Q: What is the starting design, and how does it sit?

A: It is a 65-residue minibinder against an octanoyltransferase from unclassified Candidatus Omnitrophota.

Target: MVDVQEKTYCRVRDLGLIAYERAQDDQKRHVDDVLAGGPQTILLCEHPAVITLGRLSDERHILFSQKYLEERGVPVHCVDRGGDVTLHAPGQLVVYPILRLAERGKDLHAYLRGLEQVAIDLLARFDIVADRFSGKTGVWIGPQKVASIGIGVRRWVSYHGLAINVNTELGLFDLIKPCGLAVSMTSVARHKKGNIDMGRVKQEFVDCFNRRFCFDV

Starting binder: MSKKKADYPIQFGADELEDMMPSIVKLLRDDGFDMNDEKIERLYQSLKEQSLDNDDAVSIEYVQD

Structure prediction before any mutation:
Amino acid sequence: MVDVQEKTYCRVRDLGLIAYERAQDDQKRHVDDVLAGGPQTILLCEHPAVITLGRLSDERHILFSQKYLEERGVPVHCVDRGGDVTLHAPGQLVVYPILRLAERGKDLHAYLRGLEQVAIDLLARFDIVADRFSGKTGVWIGPQKVASIGIGVRRWVSYHGLAINVNTELGLFDLIKPCGLAVSMTSVARHKKGNIDMGRVKQEFVDCFNRRFCFDV
Amino acid sequence: MSKKKADYPIQFGADELEDMMPSIVKLLRDDGFDMNDEKIERLYQSLKEQSLDNDDAVSIEYVQD
């Protein structure tokens, strides 16, 4: 009789369009649940337009005053996150995987490369060739960045994750200058005809993610 | 010729730095950085100082010249 290993699966929660702070609170609760033995979960969402400043941010990387930005519907939110400045907006798929990395050999390298590869695999399903850039996180189509990746780990449970520009208003990135450098951004929509169905993107992402991370469907 | 640089936005607790160092070194080596014991120790001390200053929020930056 061949021993059957227990199946491992990752719960999927689609939060829709959710305020950045509420998603941060949800992440904290899921991290605590996973630490207590609860199910691993990926959170899928979009955020209303927001600029986030990490704890190492230099305010000079925001090109306009907070008042100017808020008048245009782009609030600035100081966050307890590594890294510099970033932007979220409707049309950007944000994914927060809350995983037990201790069960994966405590291998942050494999995790980060896995997230990059999931985004690359997803883009390939839309006939888009993308790749990583040595020495950085994220995914590029040629010289333009399509996905941003930043991760957090608490007692080997992951949080934060990745942001993929699907239908994102790319002009919003002109409001920031990450690490003092201009980064040319792109989106799935810039490489396809018409608006992209976010529902399809979410379904394809989950399939690519489950395949890469060996989760049962 | 430009300096070779890495920047990985990774966050963890200051008390977890030693536990994370093997993965950080693996990331750098995977990206072609030459990481000997001296360079690893310098990186560790830099990240330790950064994590104390910023209550565990760090960004992994490395420059090889």

Binder P9 and Q11 pair through their backbones with the target strand carrying I151 and V153. The binder's first helix lies against target L108, H109, L112 and W156, while its third strand meets target R55 and L56. All structures and outcomes here come from computer prediction, not experiment.

Q: The starting design is the first incumbent, the one to beat. Binder Y8 touches target G135, K136 and T137, while D30 bonds with target H109 and R113. What do Y8D and D30E do?

A: They are predicted to be strongly deleterious, leaving no reliable binding pose. Losing the aromatic ring may matter, but the effects cannot be separated.

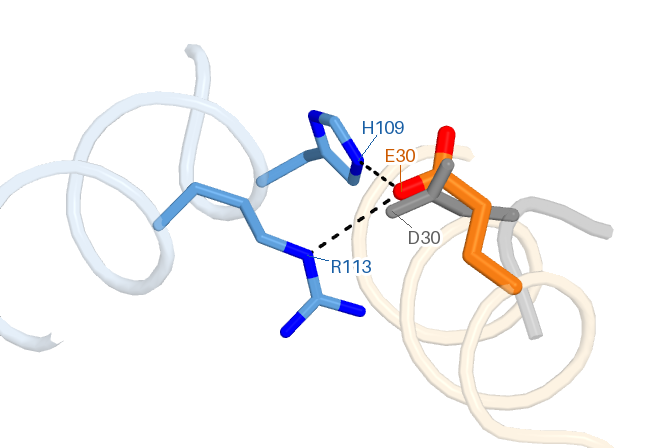
Binder D30E near target H109 and R113, with the old side chain gray, the new one orange and target residues blue. Throughout, dashed lines are the polar contacts of just the one model drawn; a bond that most other predictions lack is treated as absent in the text.

Q: What about Y8T with L27T, where leucine rests against target H109 and L112?

A: This variant is also predicted to be strongly deleterious, with no dependable pose. Small, polar threonines probably cover less target surface than either original residue.

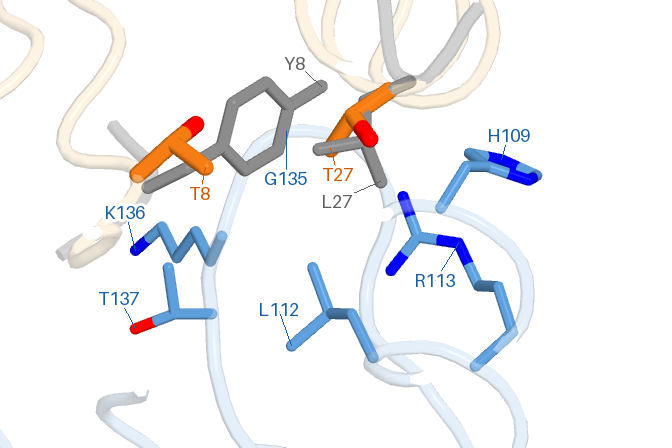
L27T and Y8T near target H109, L112 and G135 to T137.

Q: And D30L with A57L? The aspartate forms a salt bridge with target R113, and the alanine touches target R55.

A: The pair is predicted to be beneficial and becomes the incumbent. L30 gives up the bridge but lies against target H109, and L57 grazes target D80. Binder P9, Q11 and E16 gain packing while residues 6 to 8 leave target G135, so a slight repositioning may contribute.

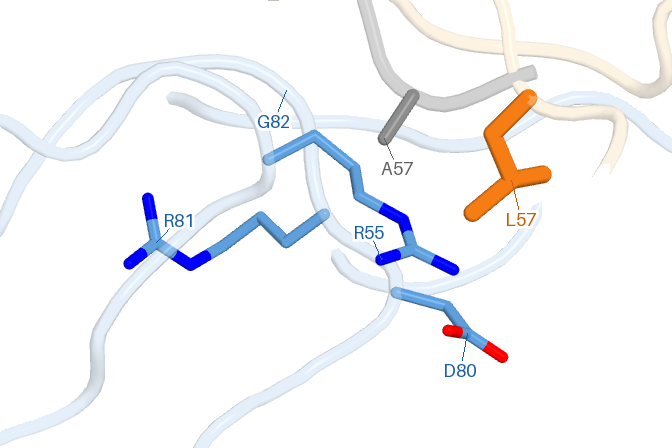
A57L near target R55 and D80 to G82.

Q: Binder I10 now nestles against target L108, L112 and I151, with L30 on target H109. How do I10Q and L30P fare?

A: The predicted effect is strongly deleterious, and no credible pose emerges. Glutamine puts a polar group in a hydrophobic patch, and proline can disrupt a helix; either could be responsible.

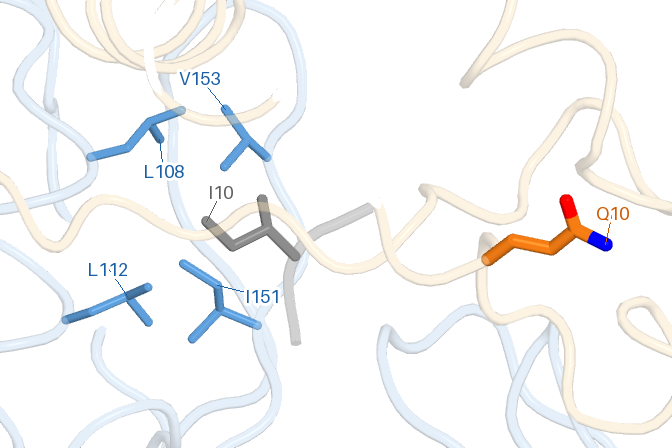
I10Q overlaid on the earlier pose, near target L108, L112, I151 and V153.

Q: What of D55E and L57R? Binder D55 pairs with target R55, and L57 skims target D80.

A: Together they are predicted to be neutral, so the incumbent stays. Glutamate preserves the salt bridge, and arginine finds no stable partner, suggesting that leucine's light contact adds little here.

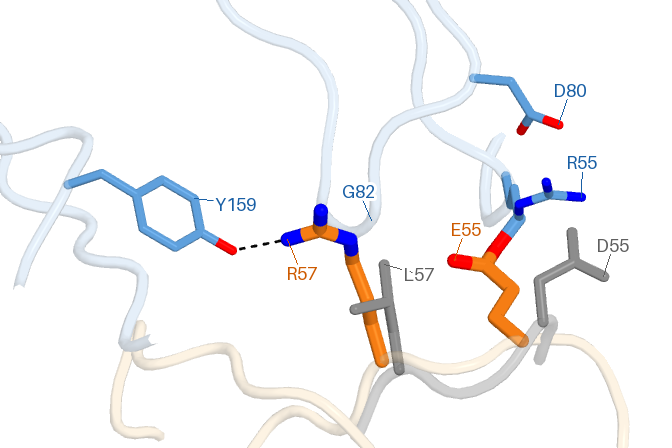
L57R and D55E near target R55, D80, G82 and Y159.

Q: Suppose L30, on target H109, and L57, beside target D80, undergo L30Y and L57T?

A: Again the prediction is neutral. Tyrosine still covers target H109, and threonine brushes target G82. Position 30 seems to accept either an aliphatic or an aromatic surface.

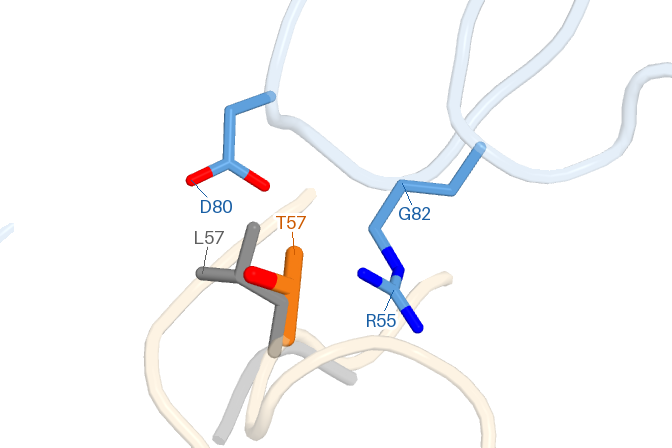
L57T near target R55, D80 and G82.

Q: Binder Q11 contacts target R81 and hydrogen-bonds to target G82, besides its strand pairing. What happens with Q11V and D55G, which replaces target R55's partner?

A: This variant is predicted to be neutral too. The salt bridge and side-chain hydrogen bond vanish, but valine packs against target R55, R81 and G82. Backbone pairing with target I151 and V153 survives and may matter more.

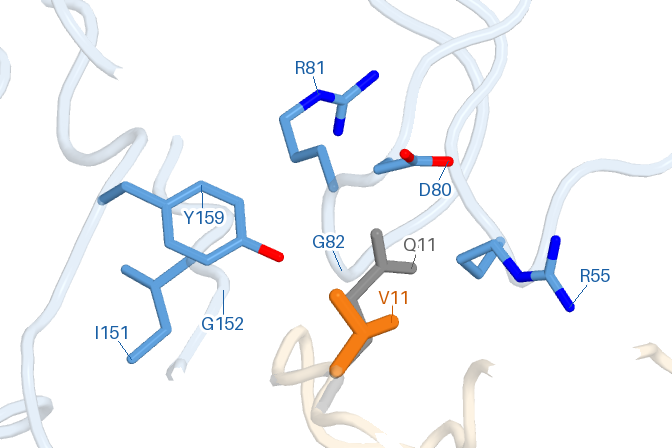
Q11V near target R55, R81, G82 and I151.

Q: Binder V58 has no lasting target contact, and S59 only brushes target L56. What about V58L and S59E?

A: They are predicted to be beneficial, giving a new incumbent. E59 packs against target G82 and hydrogen-bonds to the G83 backbone, while L58 stays off the target. Binder Q11 also gains a bond to target Y159, though D55 loses its bridge. Glutamate's reach plausibly helps, but neither mutation appears alone.

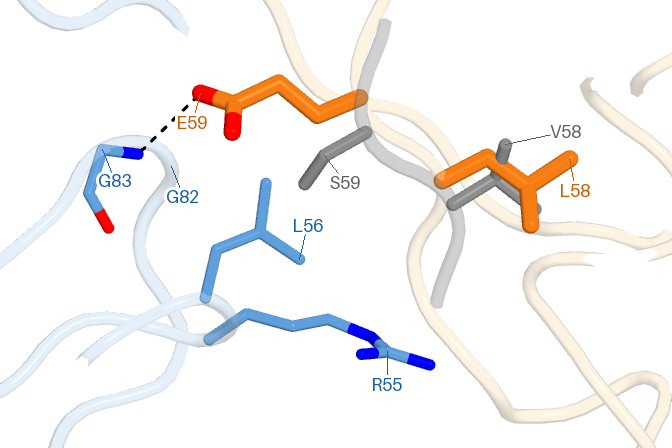
S59E and V58L near target R55, L56, G82 and G83.

Q: How do S23Y and Q50V compare? Serine bonds to the target K106 backbone and touches L108 and W156; Q50 has no persistent contact.

A: The prediction is strongly deleterious. Tyrosine touches target K106 and W156 but loses the hydrogen bond and the L108 contact, and binder K26 parts from target D107. V50 contacts nothing on the target. The ring may be too bulky here.

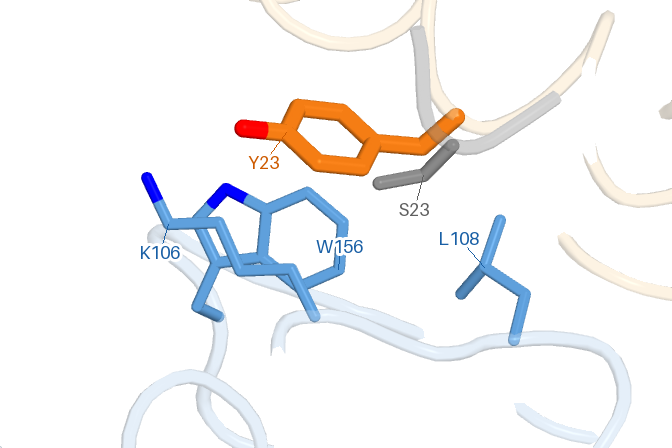
S23Y near target K106, L108 and W156.

Q: And E16M with I24K? Binder E16 lies along target R154 and R155, bonding to the latter's backbone, and I24 grazes target L108.

A: They are predicted to be strongly deleterious, with no trustworthy pose. Methionine removes an acid beside the arginines, while lysine may disturb the helix's hydrophobic packing.

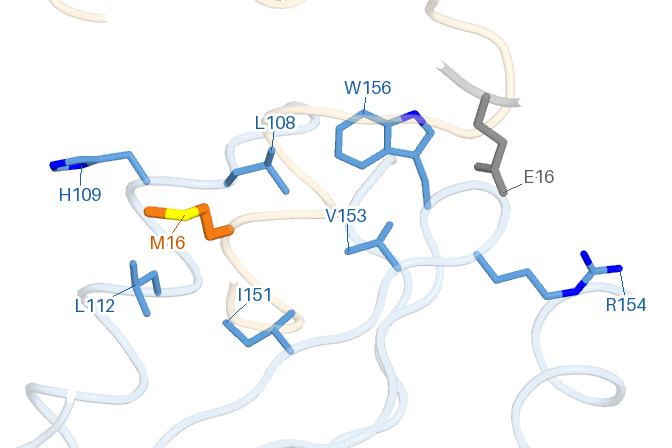
E16M overlaid on the earlier pose, near target V153, R154 and W156.

Q: In this incumbent, L57 touches target R55 and D80 and bonds to R55 through its backbone, while L58 touches neither. What do L57W and L58Q bring?

A: A deleterious result is predicted. Q58 reaches target G82 and G83, but W57 only skims G82, and binder P9 leaves target L112 and I149. The new contacts apparently fail to repay those lost.

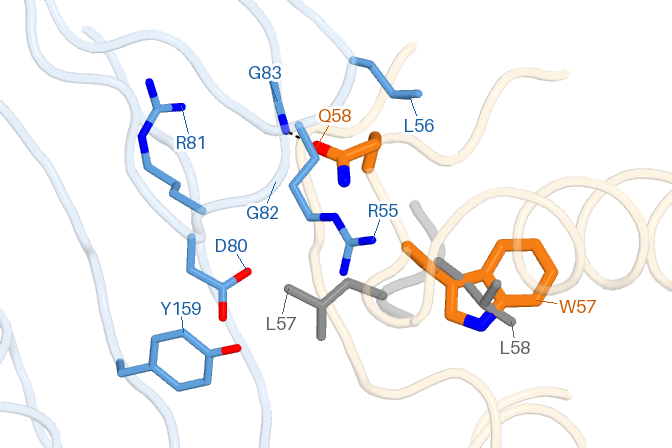
L57W and L58Q near target R55 and D80 to G83.

Q: Binder G13 lightly contacts target V153, and D31 bonds with target H109 and R113. What follows from G13R and D31Q?

A: The pair is predicted to be strongly deleterious. R13 sits against the like-charged target R154, and Q31 keeps the H109 bond but loses the salt bridge. Both changes plausibly worsen the charge match.

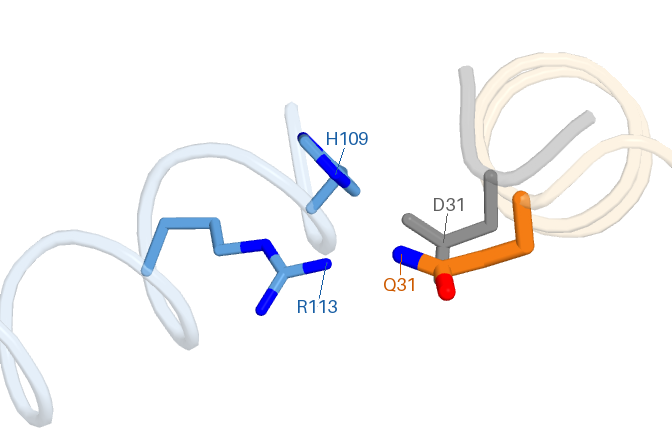
D31Q near target H109 and R113.

Q: What about L27F and D56Y? Binder L27 rests on target L108 and H109, and D56 pairs with target R55.

A: These are predicted to be deleterious. F27 adds contact with target L112, but binder Y8 loses its own there, and Y56 has no stable partner. The missing salt bridge may outweigh any extra packing.

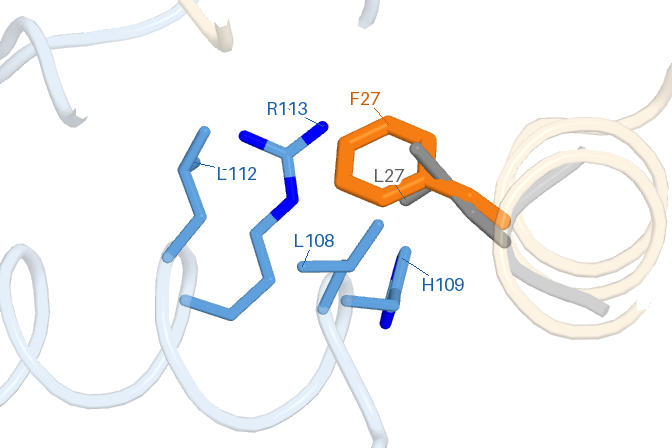
L27F near target L108, H109, L112 and R113.

Q: Binder P9 fits against target L112, T137 and I149, with G13 beside target V153. How do P9Y and G13D fare?

A: The predicted outcome is deleterious, although D13 forms a salt bridge with target R154. Y9 keeps the backbone pairing but loses proline's packing, and binder I10 leaves target L108. Proline may help seat this strand.

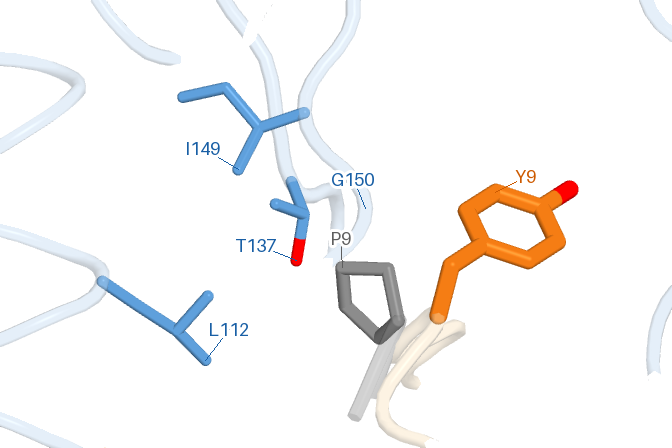
P9Y near target L112, T137, I149 and G150.

Q: And K26L with Q50L, where lysine pairs with target D107 and glutamine has no regular partner?

A: This variant is predicted to be strongly deleterious and lacks a reliable pose. Leucine cannot replace the salt bridge, though position 50, also changed alongside S23Y, could matter to the binder's fold.

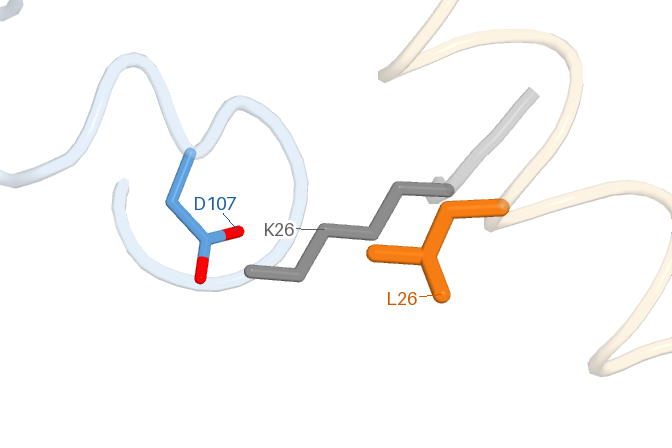
K26L overlaid on the earlier pose, near target D107.

Q: What if P9L replaces the proline on target L112, T137 and I149, and Q11M the glutamine bonded to target D80, G82 and Y159?

A: The combination is predicted to be deleterious. Backbone pairing persists, but L9 packs only against target G150, and M11 loses the side-chain hydrogen bonds. Since valine was tolerated at 11 in an earlier incumbent, suspicion leans toward position 9.

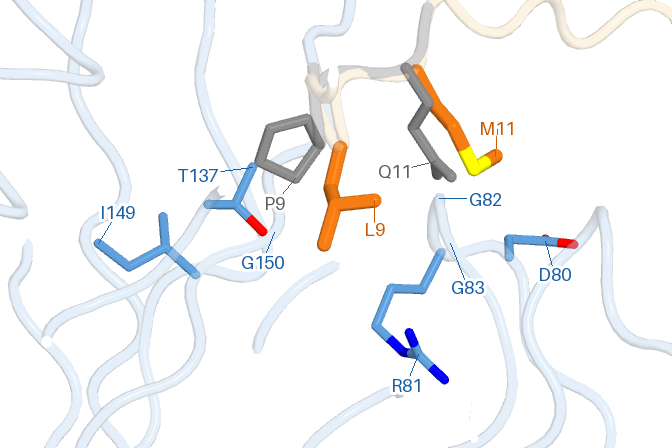
Q11M and P9L near target D80 to G83, T137, I149 and G150.

Q: How about P9T, at that same packed proline, with D31E, at the aspartate bonded to target H109 and R113?

A: They are predicted to be strongly deleterious. E31 retains both bonds, while T9 trades proline's packing for target G150, and binder I10 again leaves target L108. Losing proline probably contributes, but the contacts do not explain so large a drop.

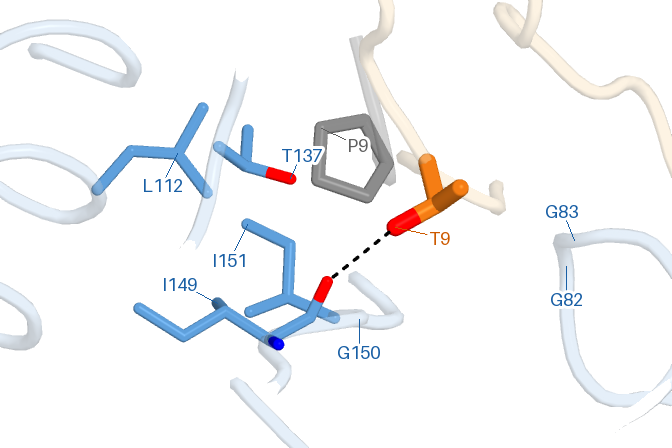
P9T near target L112, T137 and I149 to I151.

Q: Which design comes out best?

A: The one carrying D30L, A57L, V58L and S59E, which has a confidently modelled interface and is predicted to improve on the start.

Final binder: MSKKKADYPIQFGADELEDMMPSIVKLLRLDGFDMNDEKIERLYQSLKEQSLDNDDLLEIEYVQD

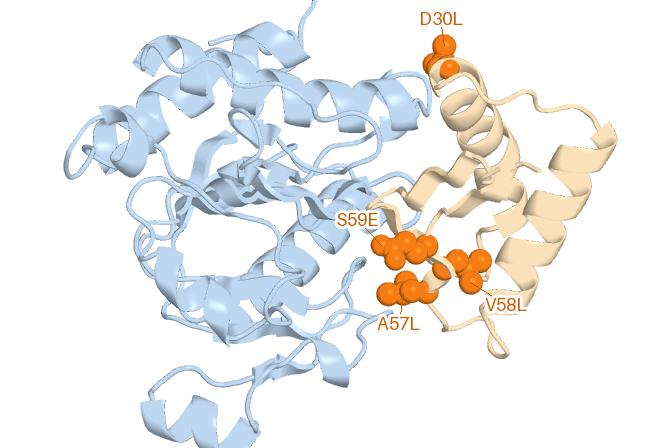
The final complex, with the target pale blue, the binder pale orange and side chains changed from the start as orange spheres.

Q: What does this target want from a binder?

A: The predictions favor a strand paired with target I151 and V153, with compact proline at binder position 9 and hydrophobic isoleucine at 10. Position 11 accepts glutamine or valine. Along the helix, they favor a small residue at 23, leucine at 27 and leucine or tyrosine at 30, facing the target's L108 and H109 region. Binder M20 also packs there but is never varied.

Around that core, the favored design places binder E16 by target R154 and R155, K26 by target D107, D31 by target R113, D56 by target R55 and E59 at the target G83 backbone.

The predictions argue against replacing P9, adding polarity at 10 or 27, putting bulk at 23, introducing proline into the helix, or setting a positive charge beside target R154. Because every variant pairs two mutations, each single-position preference remains an inference.